Interviewer: What is the target, and where does the binder sit?

Designer: It is a PemK/MazF family toxin from a type II toxin-antitoxin system of Apilactobacillus. An 80-residue helical minibinder covers a largely hydrophobic patch of its helices and loops. Every structure and outcome here is computed, with nothing measured.

Interviewer: The target sequence is: MQNFHFPQGSIIWIDMDPSLGVEQKGRRPALVISTEKVYKYAGLCEVLPITSSNSTYVLKMPLNVSLSDGLKTKGTILVGHGRSIDLSQRNPKYIEMVDESILDDVLNKKHLLYFDN

The starting binder is: FEELFQRILSSTDKEERRRLVLEFGLLMIEEEKRAGESPDDIIEDVDEASDVFLFIFSHKFGENVQDVFDIVMAEAKKLQ

Co-folded model of the target and the binder:
């Protein structure tokens, strides 16, 4: 049986929100930000959705991080819309690793959402 | 946008944070108008921004800013 861990920093295709049915729009890319330790102990993975939208809000929201031009995946990482999910229900498929600089930027911005005291 | 966002996160004054997020939302509408985005797209982006700020204010500050985003959404809908 294959485990469903994808390394922190990997972009994967996943099925989003199958429990909602009507809003299921098929597969979309997402960035894995959780570590192997989290998967090992909890069976869960935290992912951030990636959007192809180029609206001013998407591009100017300081929390969001645009993918570099050299990647196969294009778009913007929505750091404020993270989810902790069980990938075994989501038909995950590995695409690529992001740049270390992009991952660092994302993790710093994620930190801002949870730590401020 | 960067300065406003950082000021919102660092402020210790509840009314200042609320005023700053209102400013952020209204500035977003003005910049999207300037960029030529449609009223429907602007409304969708206000809805997206409200989700993020409702999360932030609820979890970091224990505050509800839906009333602020009701104002921002009303301004966006005037464009229709």
């Amino acid at each position: 049986m294959q485990n469903f861990h994808f390394p922190q920093g990997s972009i994967i295709w996943i099925d989003m929100d199958p429990s909602l049915g009507v809003e299921q729009k098929g597969r979309r890319p997402a960035l894995v930000i959780s570590t192997e330790k989290v998967y090992k102990y909890a069976g869960l993975c935290e992912v951030l959705p990636i959007t192809s939208s180029n609206s001013t809000y998407v591009l100017k929201m300081p929390l969001n991080v645009s993918l570099s031009d050299g990647l196969k995946t294009k778009g913007t990482i929505l750091v404020g819309h993270g989810r902790s999910i069980d990938l075994s229900q989501r038909n995950p498929k590995y695409i690529e690793m992001v740049d270390e600089s992009i991952l660092d930027d994302v993790l710093n911005k994620k930190h801002l959402l949870y730590f401020d005291n | 946008f960067e300065e406003l966002f950082q000021r919102i996160l660092s402020s210790t004054d509840k009314e200042e944070r609320r005023r700053l997020v209102l400013e952020f939302g209204l500035l977003m509408i003005e910049e999207e108008k300037r960029a030529g985005e449609s009223p429907d797209d602007i409304i969708e982006d206000v809805d997206e921004a409200s989700d993020v700020f409702l999360f932030i204010f609820s979890h970091k500050f224990g505050e509800n800013v839906q009333d602020v985003f009701d104002i921002v959404m009303a301004e966006a809908k005037k464009l229709q």

For the first round, rate binder swap Lys60His, in helix 3.

Designer: Neutral, by prediction, so the start remains the current lead. Lysine hydrogen-bonds to the target's Leu112 backbone and forms a salt bridge with its Asp116. Histidine keeps the backbone bond, adds one to Phe115 and hydrogen-bonds to Asp116, apparently an even trade.

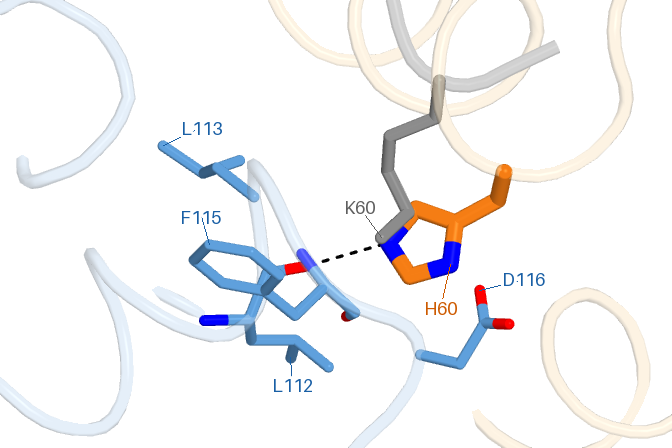
Lys60His beside target Leu112, Phe115 and Asp116, with the old side chain gray, the new one orange and target residues blue. Throughout, dashed lines are the polar contacts of just the one model drawn; the text goes by what most predictions agree on, which may be fewer bonds.

Interviewer: Are Asp45Ser and Ala49Lys together, in helix 3, a help, a hindrance or neither?

Designer: A predicted hindrance. Both original residues rest against target Tyr57, and Asp45 hydrogen-bonds to target Ser55. The variant cannot be placed reliably. A long, charged lysine may not fit where alanine does, but this round cannot separate the swaps.

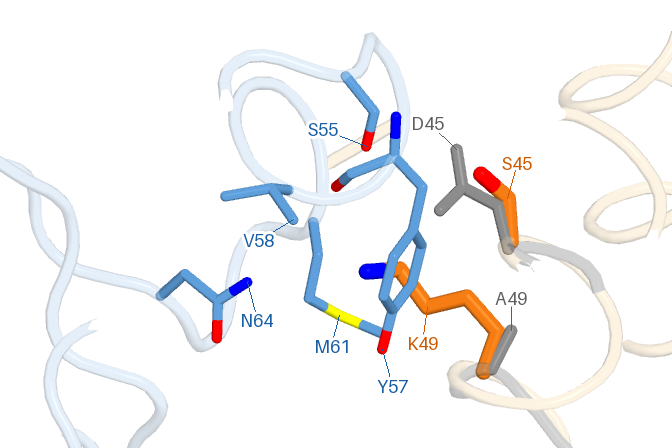
Asp45Ser and Ala49Lys laid onto the earlier design's pose, near target Ser55, Tyr57 and Met61.

Interviewer: Does Glu37Lys, in a binder loop, push affinity up or down?

Designer: Down, in the model. Glutamate touches target Ser55 and hydrogen-bonds to the backbone of target Thr56. The variant's position is uncertain, but lysine reverses the charge and cannot accept a hydrogen bond, which may be the cost.

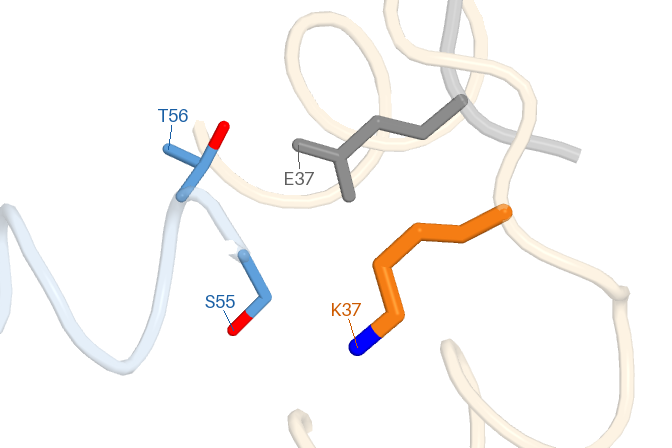
Glu37Lys with target Ser55 and Thr56.

Interviewer: Tell me plainly whether Glu48Met, in helix 3, helps or harms.

Designer: It is predicted to help, and joins the current lead. Glutamate lies against target Tyr57, while methionine also reaches target His81. An uncharged, flexible side chain probably suits these rings better than a carboxylate, which prefers water.

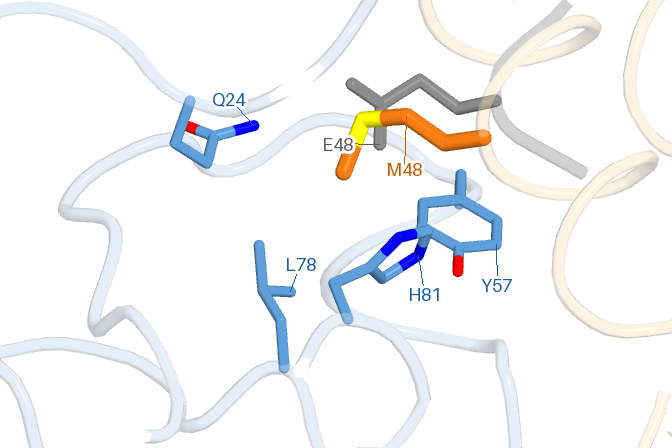
Glu48Met with target Tyr57, Leu78 and His81.

Interviewer: Verdict on Asp45Ala?

Designer: Neutral, as computed, and not kept. Alanine loses the hydrogen bond to target Ser55 and only grazes target Tyr57. Binder Glu37 also leaves Ser55, but binder Glu32 picks up that contact and bonds to the target's Thr56 backbone, perhaps compensating.

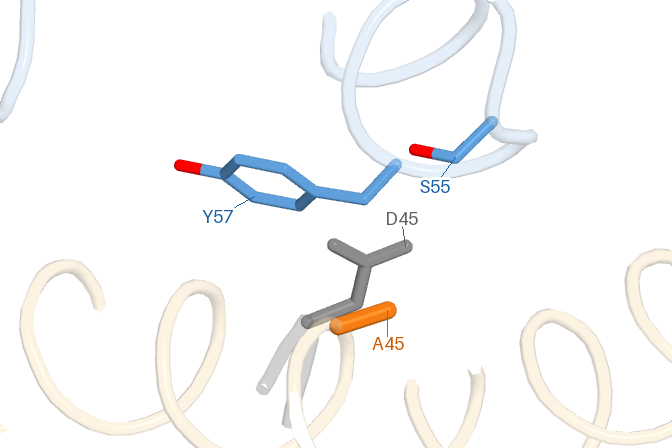
Asp45Ala with target Ser55 and Tyr57.

Interviewer: Are Glu32Ser, in helix 2, and Lys60Arg together likely to strengthen binding?

Designer: Yes, by a large predicted margin, and both enter the current lead. Glu32 touches target Thr56 and bonds to the target's Tyr57 backbone, whereas the shorter serine hydrogen-bonds to Thr56. Arginine preserves what lysine does on the target at this stage: backbone bonds to Leu112 and Phe115, contact with Leu113 and the Asp116 salt bridge. It also packs against Tyr114, Phe115 and Asp116, plausibly thanks to its broad, flat tip.

Elsewhere, binder Asp45 gains a bond to the Tyr57 backbone, and binder Val52 meets target Tyr57 and Met61. Neither swap can be credited alone.

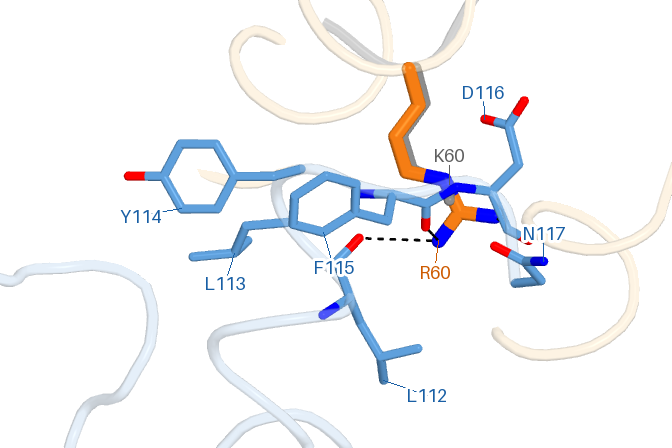
Lys60Arg with target Leu112 through Asn117.

Interviewer: How do you rate Met28Phe, in helix 2?

Designer: Very harmful, the prediction says. Methionine rests on target Tyr57. Phenylalanine also touches target Thr56, and binder Asp45 gains a backbone bond there. However, binder Phe5 and Phe53 lose target Met61, and binder Glu2 loses target Pro62. The rigid ring may prop the surfaces apart.

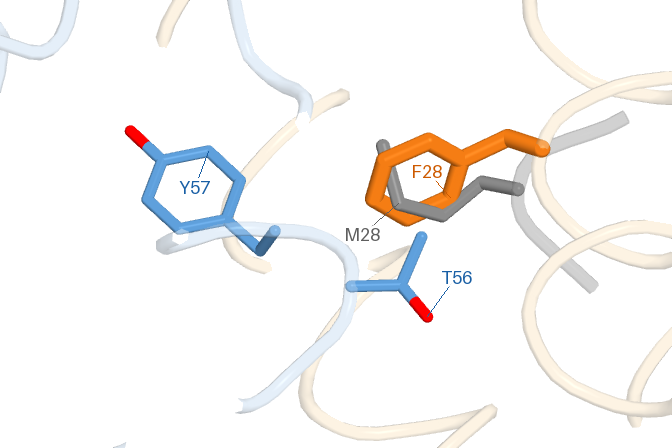
Met28Phe with target Thr56 and Tyr57.

Interviewer: Your verdict on Phe5Trp, in helix 1, with Met28Trp: help, hindrance or neither?

Designer: A large hindrance to modelled binding. Trp5 keeps phenylalanine's contacts with target Met61, Pro62 and Leu63, and Trp28 adds target Thr56 to Tyr57. But Tyr57 loses its backbone bond with binder Asp45 and its contact with binder Val52. Crowding at position 28 would fit the previous round, though Trp5 may contribute.

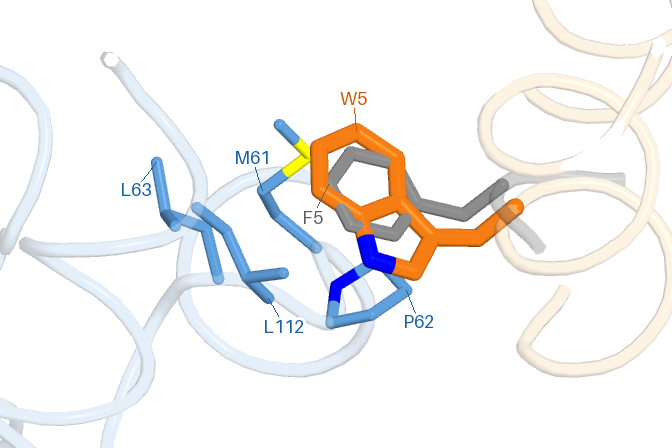
Phe5Trp with target Met61, Pro62, Leu63 and Leu112.

Interviewer: Do Met48Thr and Ala49Trp together move affinity up or down?

Designer: Sharply down, as predicted. Position 48 still touches target Tyr57 and His81, and position 49 still touches Tyr57. The losses lie elsewhere: binder Ser32 and Asp45 give up bonds to target Thr56 and the Tyr57 backbone, and binder Leu9 leaves target Leu112. Tryptophan may overfill alanine's space, but its effect is not isolated.

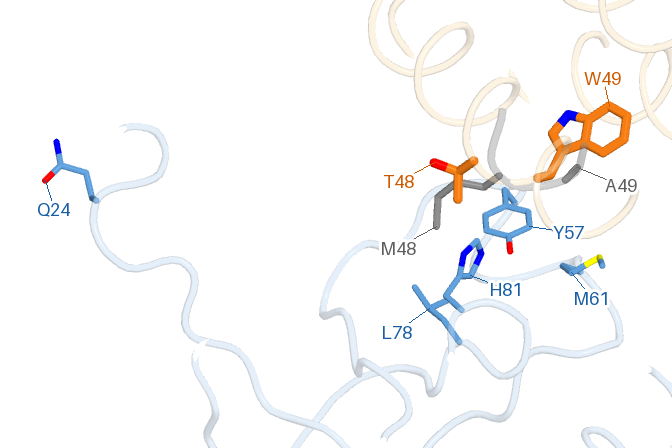
Met48Thr and Ala49Trp with target Tyr57, Met61 and His81.

Interviewer: Plainly, does Phe5Pro help or harm?

Designer: It harms computed binding. Proline keeps target Met61 and Pro62 but misses Leu63, and it may distort helix 1. Binder Phe1 gains target Thr56, and binder Glu2 trades Pro62 for a salt bridge with target Lys60. Binder Leu9 and Phe24 lose target Leu112 and Met61, respectively, thinning the hydrophobic contact.

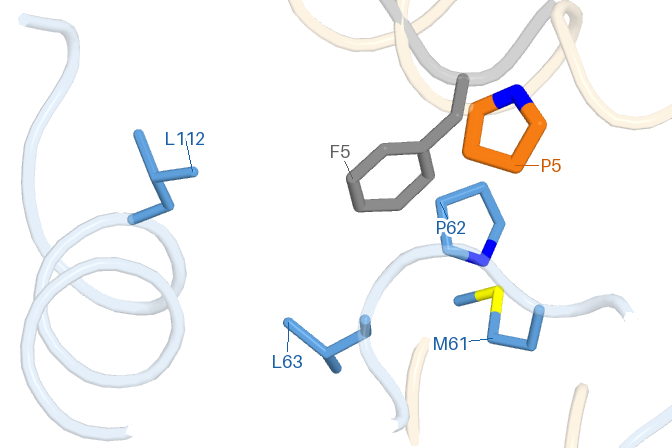
Phe5Pro with target Met61, Pro62, Leu63 and Leu112.

Interviewer: Verdict on Phe55Gln, in helix 3?

Designer: Beneficial in the model, so the current lead takes it. Phenylalanine lies against target Leu113 and Tyr114, while glutamine instead hydrogen-bonds to the backbone of target Gly80. An amide partner for that loop seems worth more than the ring's packing.

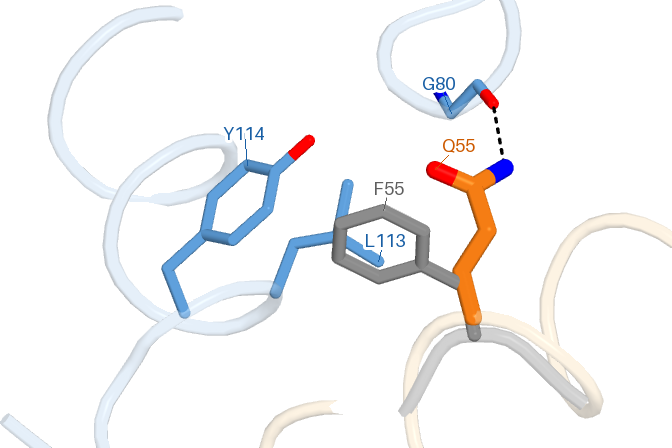
Phe55Gln with target Gly80, Leu113 and Tyr114.

Interviewer: Is Met28Leu likely to strengthen binding?

Designer: No, it is expected to be neutral, and methionine stays. Leucine keeps target Tyr57 and adds Thr56, while binder Val52 slips off Tyr57. The aromatic replacements reach Thr56 too, so leucine's smaller size probably explains why it is tolerated.

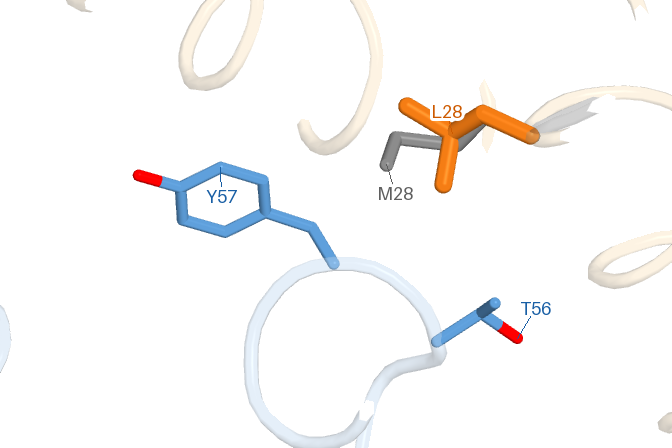
Met28Leu with target Thr56 and Tyr57.

Interviewer: Rate Phe24Trp, in helix 2.

Designer: Most likely neutral, by prediction, and not adopted. Phenylalanine spans target Met61 and Pro62, while tryptophan holds only Met61. Binder Met28 gains target Thr56, and binder Val52 exchanges target Tyr57 for Gly80. The larger ring seems to rearrange the packing without improving it.

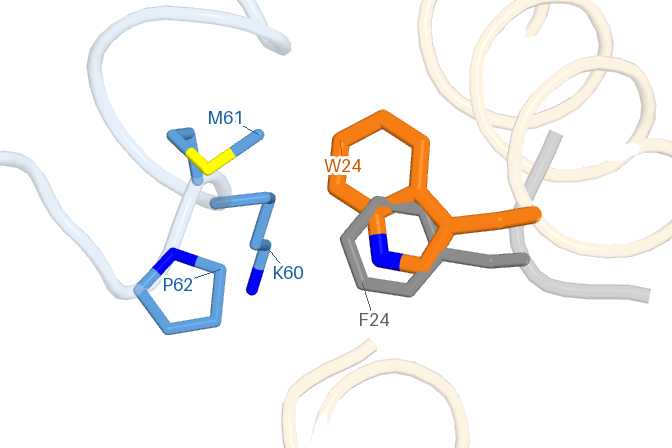
Phe24Trp with target Lys60, Met61 and Pro62.

Interviewer: Is His59Asn, in helix 3, a help, a hindrance or neither?

Designer: Neither, as modelled, so histidine stays. Both residues touch target Tyr114, and asparagine adds a hydrogen bond to the target's Leu113 backbone. That bond may merely replace one with water.

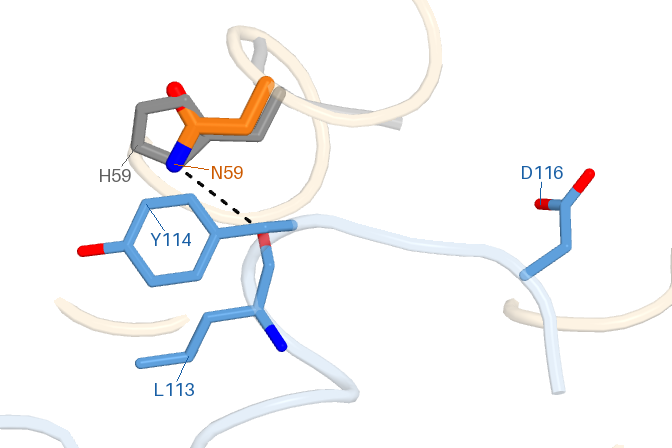
His59Asn with target Leu113, Tyr114 and Asp116.

Interviewer: With binder Gln55 in place, does Met28Phe push affinity up or down?

Designer: Far down again, by prediction. The ring adds target Thr56 to methionine's Tyr57 contact, and binder Phe5 and Phe53 once more lose target Met61. The repetition supports the idea that bulk here disrupts packing farther away.

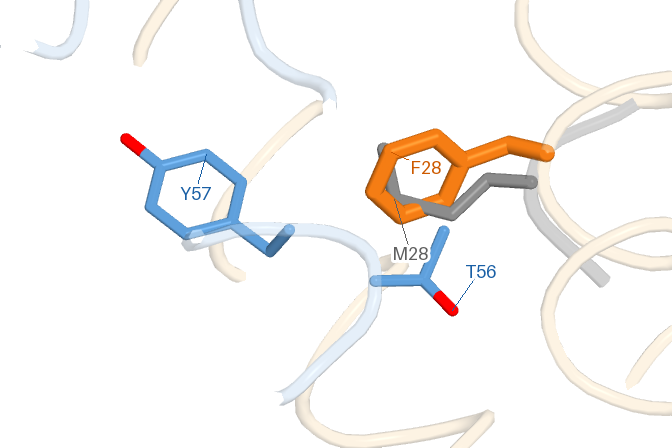
Met28Phe beside target Thr56 and Tyr57.

Interviewer: Tell me whether Met48Asn with Lys77Arg, in helix 4, helps or harms.

Designer: Neither, as computed, and the current lead stands. Position 77 has no lasting target contact either way. Asn48 keeps target Tyr57 but loses His81, which suggests that methionine's earlier gain owes more to removing glutamate's charge than to reaching His81.

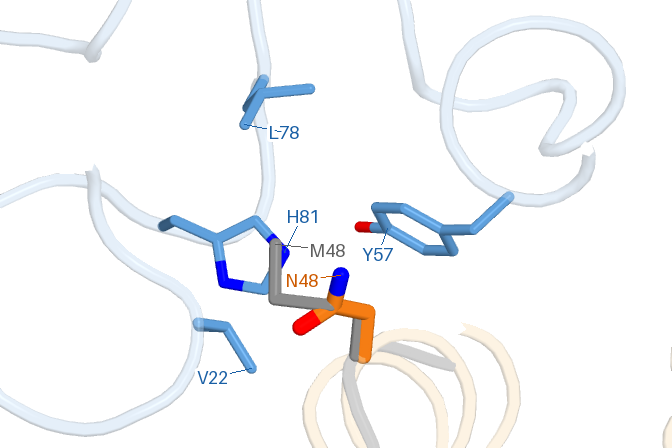
Met48Asn with target Tyr57, Leu78 and His81.

Interviewer: Verdict on Asp45Ser alone?

Designer: Neutral in the prediction, so aspartate stays. Serine retains the packing and backbone bond with target Tyr57, while dropping the bonds to target Ser55 and Thr56. That points toward Ala49Lys as the trouble in the earlier pair, although the surrounding binder now differs.

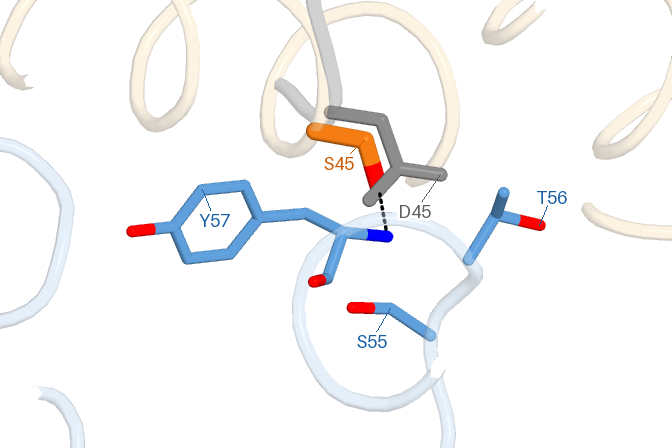
Asp45Ser with target Ser55, Thr56 and Tyr57.

Interviewer: Which design comes out best overall?

Designer: The one carrying Glu32Ser, Glu48Met, Phe55Gln and Lys60Arg. It is predicted to bind far better than the start, with a confidently modelled interface.

Its sequence is: FEELFQRILSSTDKEERRRLVLEFGLLMIEESKRAGESPDDIIEDVDMASDVFLQIFSHRFGENVQDVFDIVMAEAKKLQ

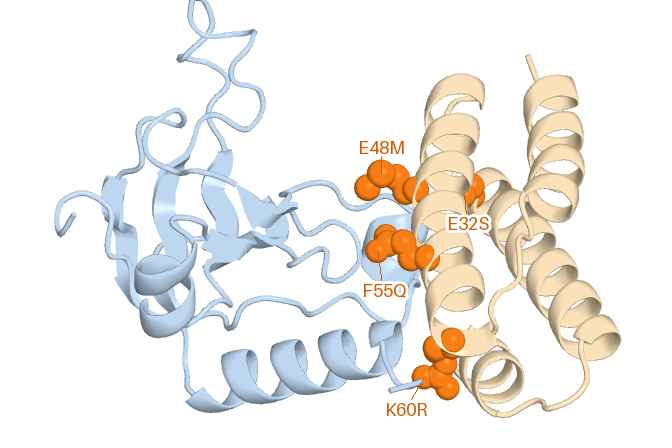
The final complex, with the target pale blue, the binder pale orange and side chains that differ from the start as orange spheres.

Interviewer: What does this target want from a binder?

Designer: The predictions favor a closely fitted hydrophobic center. Binder Met28, Met48, Ala49 and Val52 surround target Tyr57, and binder Phe5, Phe24 and Phe53 cover target Met61. Binder Leu9 and Ile56 meet target Leu112 and Leu113. Position 28 suits methionine or leucine, and position 48 appears to prefer an uncharged residue such as methionine or asparagine.

Around that center, they favor polar side chains that reach the target's backbone: binder Glu37 to Thr56, Gln55 to Gly80 and Arg60 to Leu112. Arg60 is favored in combination with a small, polar Ser32. Binder position 45 accepts alanine or serine, and position 59 accepts asparagine.

They disfavor aromatic rings at binder position 28, proline at 5 and lysine at 37. Large residues at 49 also look risky, though they appear only in paired swaps. An added contact is not enough to raise predicted affinity, so judge each swap by what it disturbs across the rest of the interface as well.